Designing a minibinder against the transcriptional regulator PuuR

Let us begin with a phenylalanine. It sat at the end of a short helix in our target, the HTH-type transcriptional regulator PuuR from the Terrabacteria group, and side chains from both a strand and a helix of our 64-residue minibinder gathered around its ring.

This was the target: MNRASSPTETGIGARLRHIRKAQGLTLEQLAKRSGLDKSFLSRLEREAAAASVASLLKVCAALGIQPGVLFEAPKTRLVRKDEAVAAHFGGVGVQDHILSRGLDGEVMVLRTEIAPGGHGGEEPYRFPANTDFITVLKGQLTVWVAEEEYRLGPGDSLTFSGRDPHTWRNPGPTPTVVIWVLCPAP

And this was the starting binder: MIYKVHIEIKKDGKIEEDNFIMTKEQLKRFKEYLESLKGVEFSEVLDEILDEVEIDVDMDGANQ

In silico complex, binder last:
């Protein structure tokens, strides 16, 4: 597993600001309701400070919201190619980047780059997803599901249950690029 | 799936508690948030039969 210095889960401050403004409250009013310092709340909303768990709960109480509201997926989320988070699900000669987890973990969408001869492992595996969908953007991919072989080229798609044994391989001489969709997100 | 969450937060030798609800994904993100906080230790007890979670947060271990 490779992990760059991971940022704190983001969006809490922006989400608090949005909710506060939607309720028509000033920072001063929220400070009075929550018992927290106005300058701290300002920095928290701008992501310049982190809230303690206790402070976060006080803000939620002052806003009349359940804390879970702060930890929902954003309604709309942009992921730039260069900012996609790397993921590791196994395999040889494989790089995965997460393009989306949907709004509430409904799906995981991966861009997978597979070097020539890259593969998902010598033995078929199962994954905790009800539905896997693959589409090939570039190159070739051979996929085995429940011992049946499927050969995919650009534009081809395959849907199967991740709970069935499966593996795959790039049989070609050039890199293969695929999009995986896993439902629900693992 | 909705979990009932009971949380106890230890700070300056005192315990504050709260109850709220979270979906599975919200709970996952909440735990990631807890893991990101410096000087905070937490533990979790999950009861999957009752869909209940106990979370104990210790804020006295380091700089808050």
């Amino acid at each position: 597993m490779n992990r760059a210095s991971s940022p704190t889960e983001t969006g809490i401050g922006a989400r608090l600001r949005h909710i506060r403004k939607a309720q028509g409250l000033t920072l001063e009013q929220l400070a009075k309701r929550s018992g927290l310092d106005k300058s701290f709340l300002s920095r928290l909303e701008r992501e310049a400070a982190a809230a303690s768990v206790a402070s976060l709960l006080k803000v939620c109480a002052a806003l009349g919201i359940q804390p879970g509201v702060l930890f929902e997926a954003p309604k709309t989320r942009l992921v730039r190619k260069d900012e996609a988070v790397a993921a590791h699900f196994g395999g040889v000669g494989v790089q995965d980047h997460i393009l989306s987890r949907g709004l509430d973990g409904e799906v995981m969408v991966l861009r997978t780059e597979i070097a020539p001869g890259g593969h998902g492992g010598e033995e078929p595996y199962r994954f905790p997803a009800n539905t896997d969908f693959i589409t090939v953007l570039k190159g070739q991919l051979t996929v085995w599901v429940a011992e049946e072989e499927y050969r995919l080229g650009p534009g081809d798609s395959l849907t199967f249950s991740g709970r069935d044994p499966h593996t795959w391989r790039n049989p070609g001489p050039t890199p293969t690029v695929v999009i995986w969709v896993l439902c629900p997100a693992p | 799936m909705i979990y009932k969450v009971h949380i106890e937060i230890k700070k300056d030798g005192k315990i504050e508690e709260d109850n709220f609800i979270m979906t599975k994904e919200q709970l996952k993100r909440f735990k990631e948030y807890l893991e990101s906080l410096k000087g905070v230790e937490f533990s979790e007890v999950l009861d999957e039969i009752l869909d209940e979670v106990e979370i104990d947060v210790d804020m006295d271990g380091a700089n808050q």

Nothing here was measured: the structures and the effects on binding alike were a prediction model's guesses, presumably sensible ones.

That phenylalanine, F71, belonged to a greasy stretch of the target that included I12, V53, L56, L57 and P67, with the polar Q66, E72 and D104 nearby. Each step altered the running best, and a change was carried forward only if it improved the prediction.

The first step paired E25S with Q26V in the binder's helix. E25 had only grazed the target's D104, while Q26 lay against G68 and E72, hydrogen bonding to the backbone of G68 and to E72. Following these changes, the complex was predicted to be less stable. The binder could not be placed with confidence. Losing the glutamine's bonds was a plausible cause, but this step could not separate the two changes.

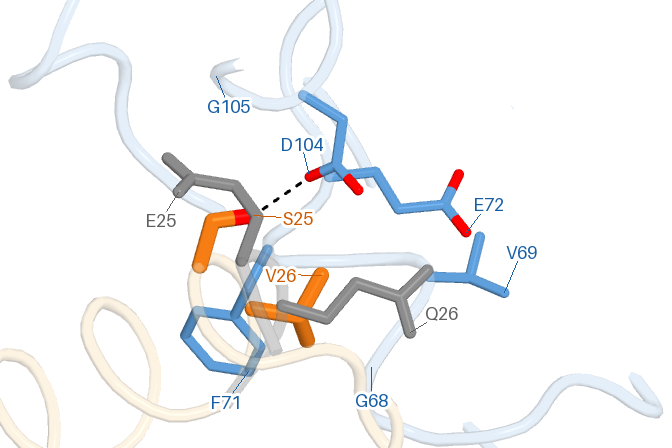
Q26V and E25S near the target's G68, F71, E72 and D104, with old side chains in gray, new ones in orange and target residues in blue. In every panel, a dashed line is a polar contact in that particular model; the description keeps to bonds found in a majority of the models.

Next, Q26R replaced that same glutamine and left its neighbor alone. The target was expected to find this binder a looser partner, and no reliable arrangement emerged. You might have thought arginine would suit the acidic E72, but its longer side chain probably could not reproduce the amide's bonding geometry.

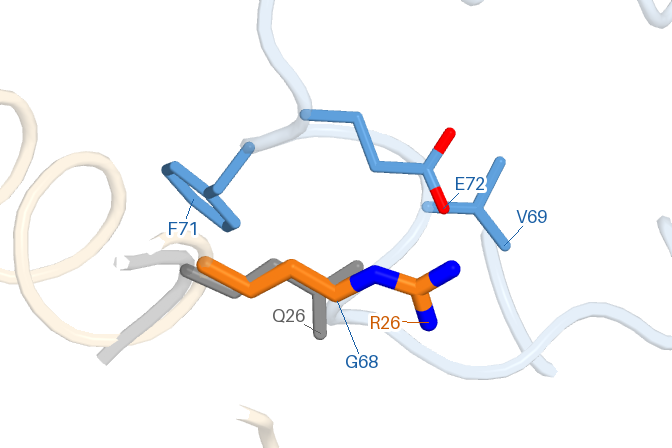
Q26R laid onto the earlier design's pose, beside the target's G68, V69, F71 and E72.

On the binder's second strand, I21V shortened a residue that rested against the target's Q66 and hydrogen bonded to it through its own backbone. Our model estimated that binding hardly changed. Valine kept both interactions, so the missing carbon apparently mattered little.

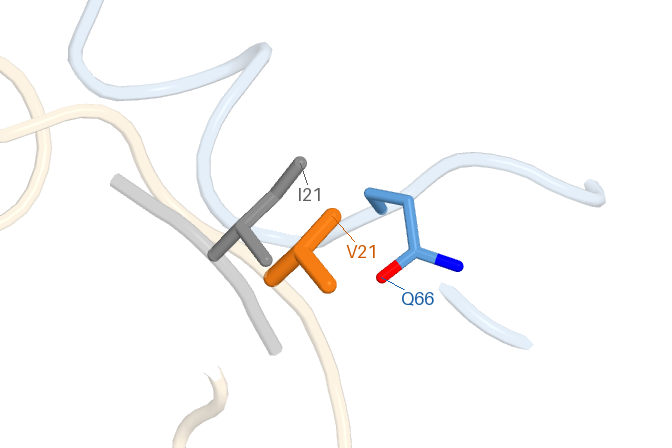
I21V beside the target's Q66.

One residue along, M22R replaced a methionine nestled against the target's P67, G68 and F71. Once it was introduced, the design became a weaker binder in the model. Its position on the target was uncertain, but a charge would presumably be costly to bury against a proline and an aromatic ring.

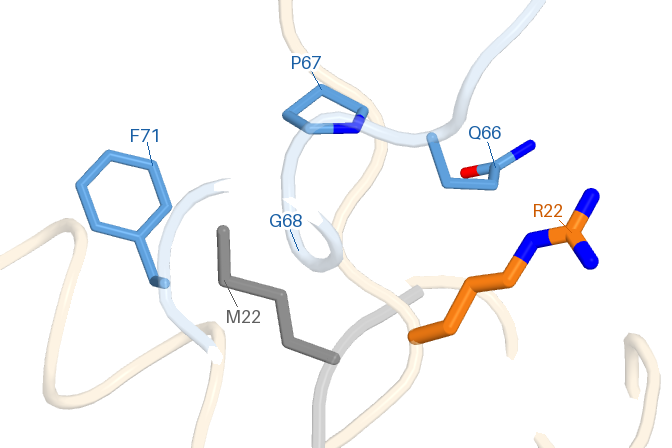
M22R laid onto the earlier design's pose, near the target's Q66, P67, G68 and F71.

Back in the binder's helix came Y33Q. The tyrosine had touched the target's I12, L56 and F71 and hydrogen bonded to the backbone of A51. Under this change, predicted affinity moved downward, and the model settled on no convincing complex. Glutamine can form hydrogen bonds, but it probably could not stand in for the ring's broad nonpolar face.

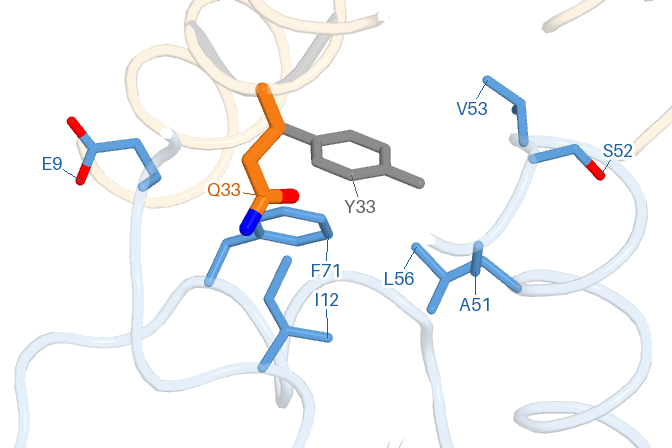
Y33Q laid onto the earlier design's pose, among the target's I12, A51, L56 and F71.

The binder was then changed by L50G, at a loop residue with no lasting contact with the target. What followed for predicted binding was enhancement, and this became the running best. Glycine made no steady contact either, though the binder's I9 now reached the target's A54. A more flexible loop may have let the fold settle differently, but the contacts offered no direct explanation.

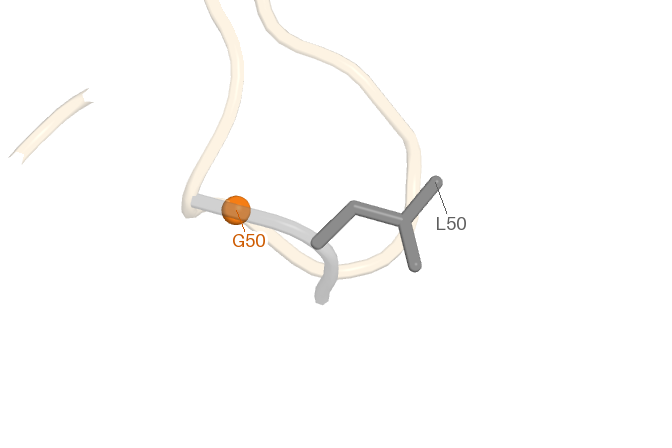
L50G, with the old binder laid onto the new pose and no target residue near enough to draw.

With that glycine in place, L34M replaced a helix leucine that leaned on the target's V53. Following the change, the modelled complex was more stable, so it was kept. Methionine touched the same valine. Perhaps its unbranched, flexible chain fitted more snugly, although no new contact appeared to account for the gain.

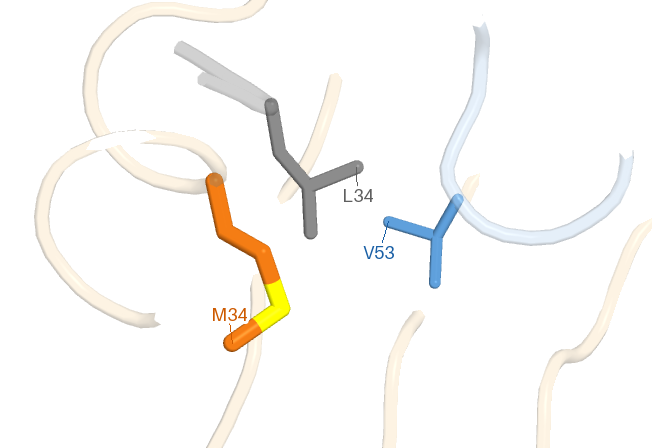
L34M beside the target's V53.

Then came M59E, at a binder loop residue that lay against the target's S52. With this engineered in, the target was predicted to find the binder a far tighter partner, and the change joined the running best. Glutamate touched S52 and V53 and hydrogen bonded to the backbone of V53 and A54. Those two residues began a target helix, where free backbone NH groups and a partial positive charge typically welcome a carboxylate, so the glutamate likely capped that helix. Elsewhere, the binder's I9, L37 and V57 gained contacts with the target's L57, S52 and V53, respectively, while its I21 stopped packing against Q66 and its M22 drew away from F71.

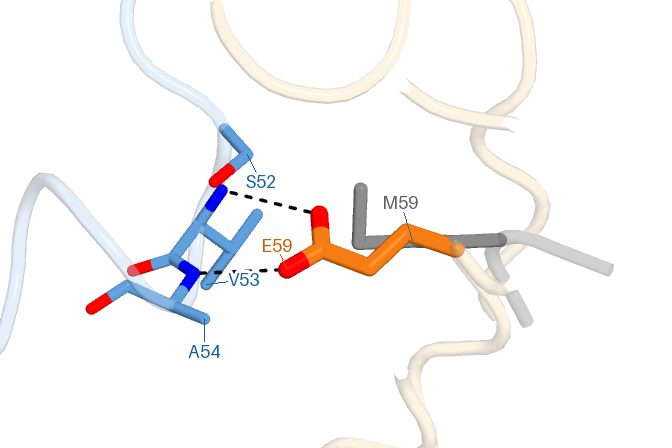
M59E beside the target's S52, V53 and A54.

The next step combined E25N and E54K. The binder's E25 had sat near the like charge of the target's D104, while E54, on the fourth strand, had no regular partner on the target. Our model estimated that the pair boosted binding, and both were carried forward. N25 settled against D104 and K54 made no steady contact; the binder's M22 regained F71, and its R29 lost the target's A73. Relief of charge repulsion was a reasonable inference, but neither change was tested alone.

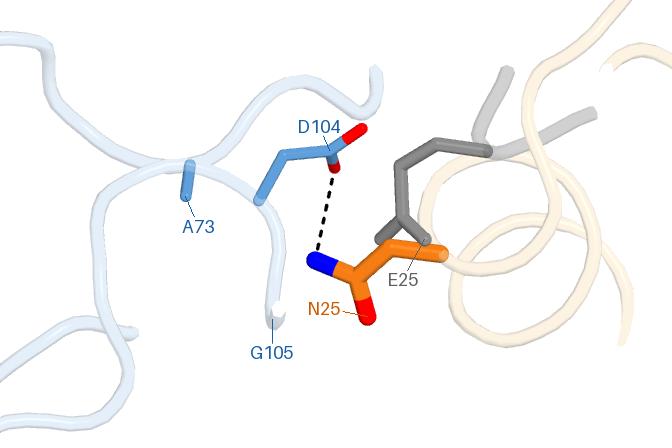
E25N near the target's A73, D104 and G105.

N19E and F20P arrived together on the binder's second strand. N19 had no consistent contact, whereas F20 covered the target's L57 and P67. Once they were introduced, the design was computed to be a weaker binder. E19 found no partner, and proline kept only P67. The binder's M22 lost P67 and F71, though its F30 picked up V53. Proline may have both removed useful surface and distorted the strand, but E19 could have contributed too.

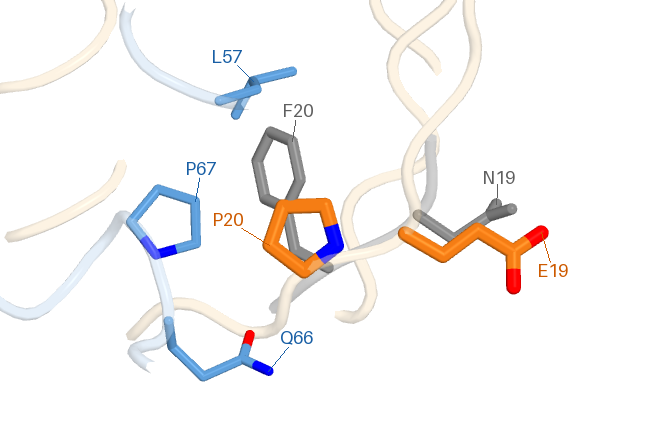
F20P and N19E near the target's L57, Q66 and P67.

On the binder's first strand, I7Q replaced an isoleucine that only brushed the target's V53 and L57. Under this change, computed affinity moved sharply downward. Glutamine brushed the same residues, and contacts were even gained elsewhere, so the interface did not explain the fall. Possibly the isoleucine supported the binder's own core, where a polar group would be unwelcome.

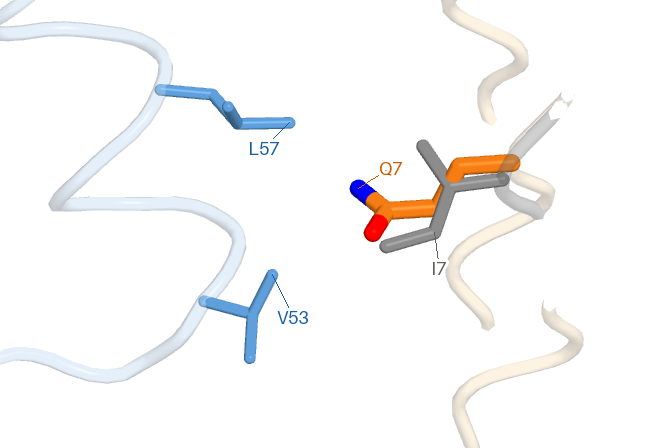
I7Q near the target's V53 and L57.

The binder's helix was next changed by Q26H and Y33V. Both original residues touched the target's F71 in the running best, with Q26 bonded to G68 and E72, and Y33 to A51. What followed for predicted binding was severe impairment, with no trustworthy placement of the binder. Two anchors had probably been disturbed at once, and their shares of the loss could not be told apart.

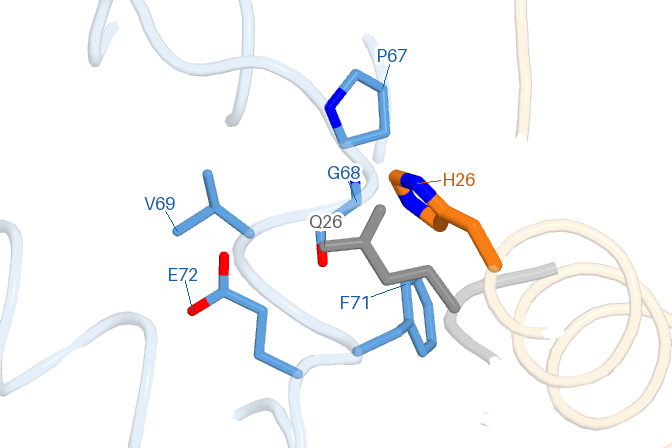
Q26H laid onto the earlier design's pose, near the target's P67, G68, F71 and E72.

M22Y returned to the binder methionine lying across the target's P67, G68 and F71. Following this change, the complex was expected to be less stable. Tyrosine held only G68, while the binder's F30 gained V53. Taken with the arginine result, this suggested a spot suited to a pliable nonpolar chain, with little tolerance for a charge or a rigid ring.

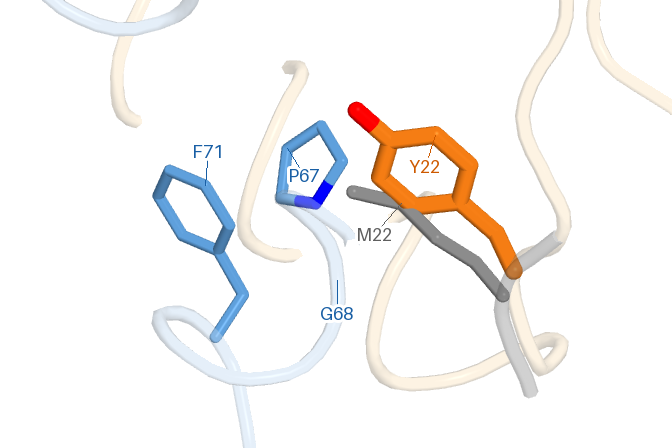
M22Y beside the target's P67, G68 and F71.

Q26V was then tried by itself, replacing the glutamine that bonded to the target's G68 and E72 and touched F71. In the model, the target found this a much looser partner. Valine still touched all of those residues, but the hydrogen bonds were gone, and the binder's M22 slipped off F71. Occupying the space was apparently not enough; as with the other replacements here, the likely loss was a well-placed amide.

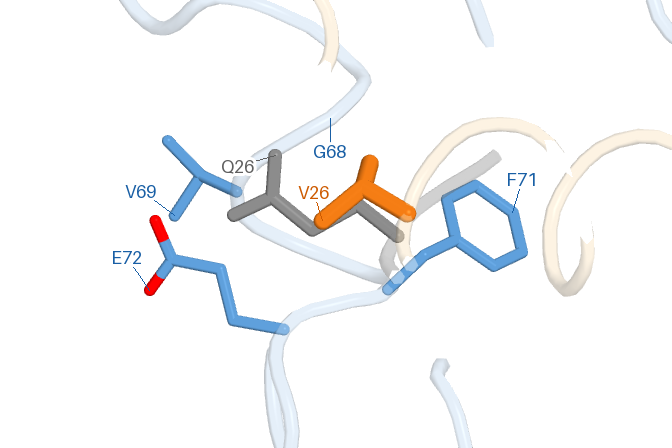
Q26V beside the target's G68, V69, F71 and E72.

T23K replaced a threonine on the binder's second strand that hydrogen bonded to the target's D104. Our model estimated that it greatly diminished binding, and could no longer position the binder reliably. Lysine offered a complementary charge, but the site probably depended on the short reach of threonine's hydroxyl.

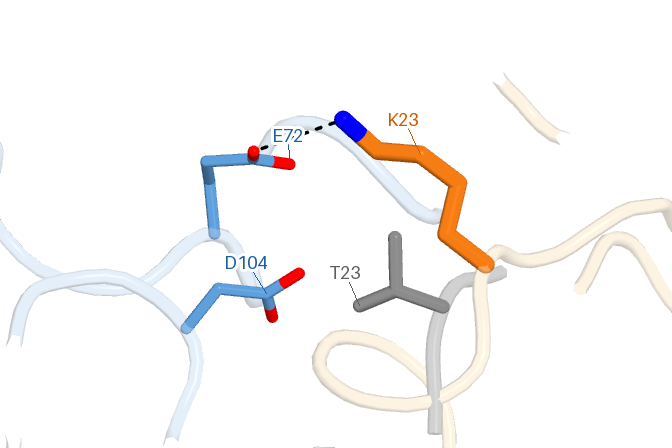
T23K near the target's E72 and D104.

I21L revisited the binder's position 21, which by now met the target's Q66 only through a backbone hydrogen bond. Once it was introduced, the design was predicted to bind neither appreciably tighter nor weaker. Leucine preserved the bond, presumably because side-chain branching had little bearing on it.

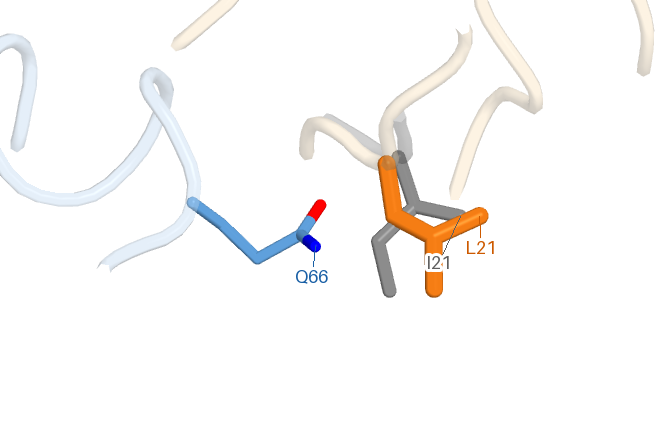
I21L beside the target's Q66.

I21E put a charge in place of that same backbone-bonded isoleucine. Under this change, modelled affinity scarcely moved, and isoleucine stayed. The bond to the target's Q66 survived again, supporting the idea that this position worked through its main chain.

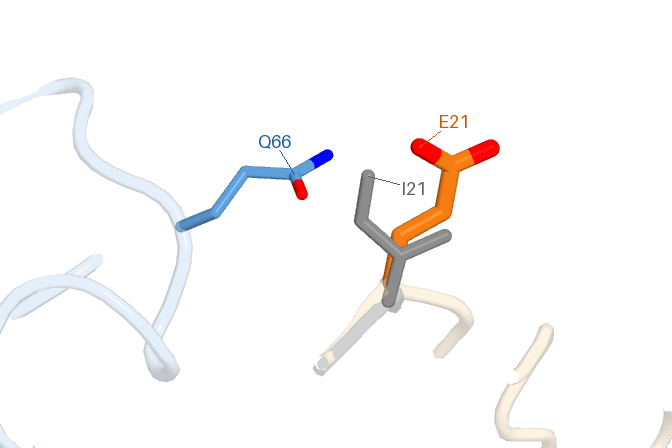
I21E beside the target's Q66.

The binder was also changed by E59V, replacing the loop glutamate that touched the target's S52 and bonded to the backbone of V53 and A54. What followed, by prediction, was impaired binding. Valine had no stable hold on the target. The binder's I9, V57 and Q64 lost their contacts with L57, V53 and F40, respectively, although its I21 and F30 gained packing against Q66 and V53. Like the original methionine, valine had no carboxylate to offer, which fitted the helix-capping explanation.

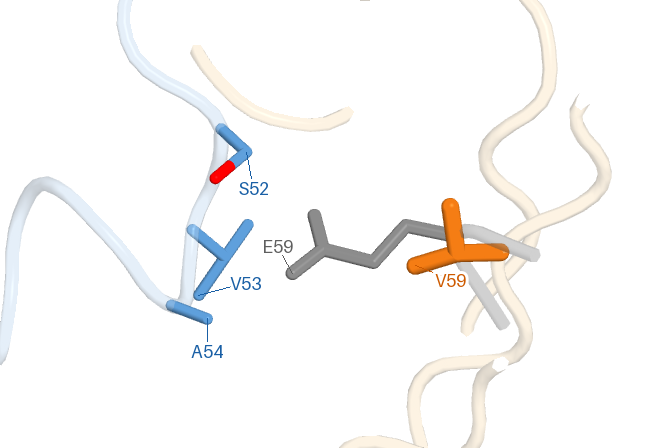
E59V near the target's S52, V53 and A54.

The best design overall thus carried E25N, L34M, L50G, E54K and M59E. It was predicted to bind far better than the starting binder, with a confidently modelled interface.

This was its sequence: MIYKVHIEIKKDGKIEEDNFIMTKNQLKRFKEYMESLKGVEFSEVLDEIGDEVKIDVDEDGANQ

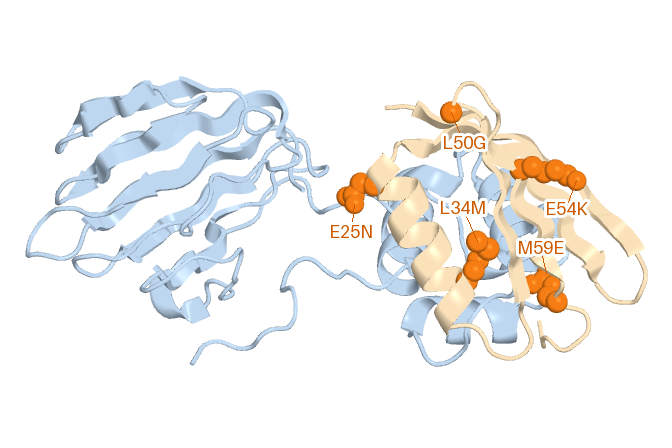
The whole final complex, with the target in pale blue, the binder in pale orange and the side chains that differ from the start as orange spheres.

So what did this target want from a binder? The predictions favored nonpolar side chains over its greasy surface: a flexible methionine at binder position 22 against P67 and F71, tyrosine at 33 against I12, L56 and F71, methionine at 34 against V53, and probably phenylalanine at 20 over L57 and P67. Around these they favored precisely placed polar groups: glutamate at 59 for the backbone of V53 and A54, glutamine at 26 for G68 and E72, and threonine at 23 for D104, perhaps helped by a neutral residue at 25. Position 21 tolerated every side chain tried, while isoleucine at 7 and glycine at 50 were preferred despite little or no contact. The predictions argued against arginine or tyrosine at 22, glutamine at 7 or 33, probably proline in the second strand, and trading a well-placed hydrogen bond for a merely greasy side chain or a long positive one, even beside an acidic residue of the target.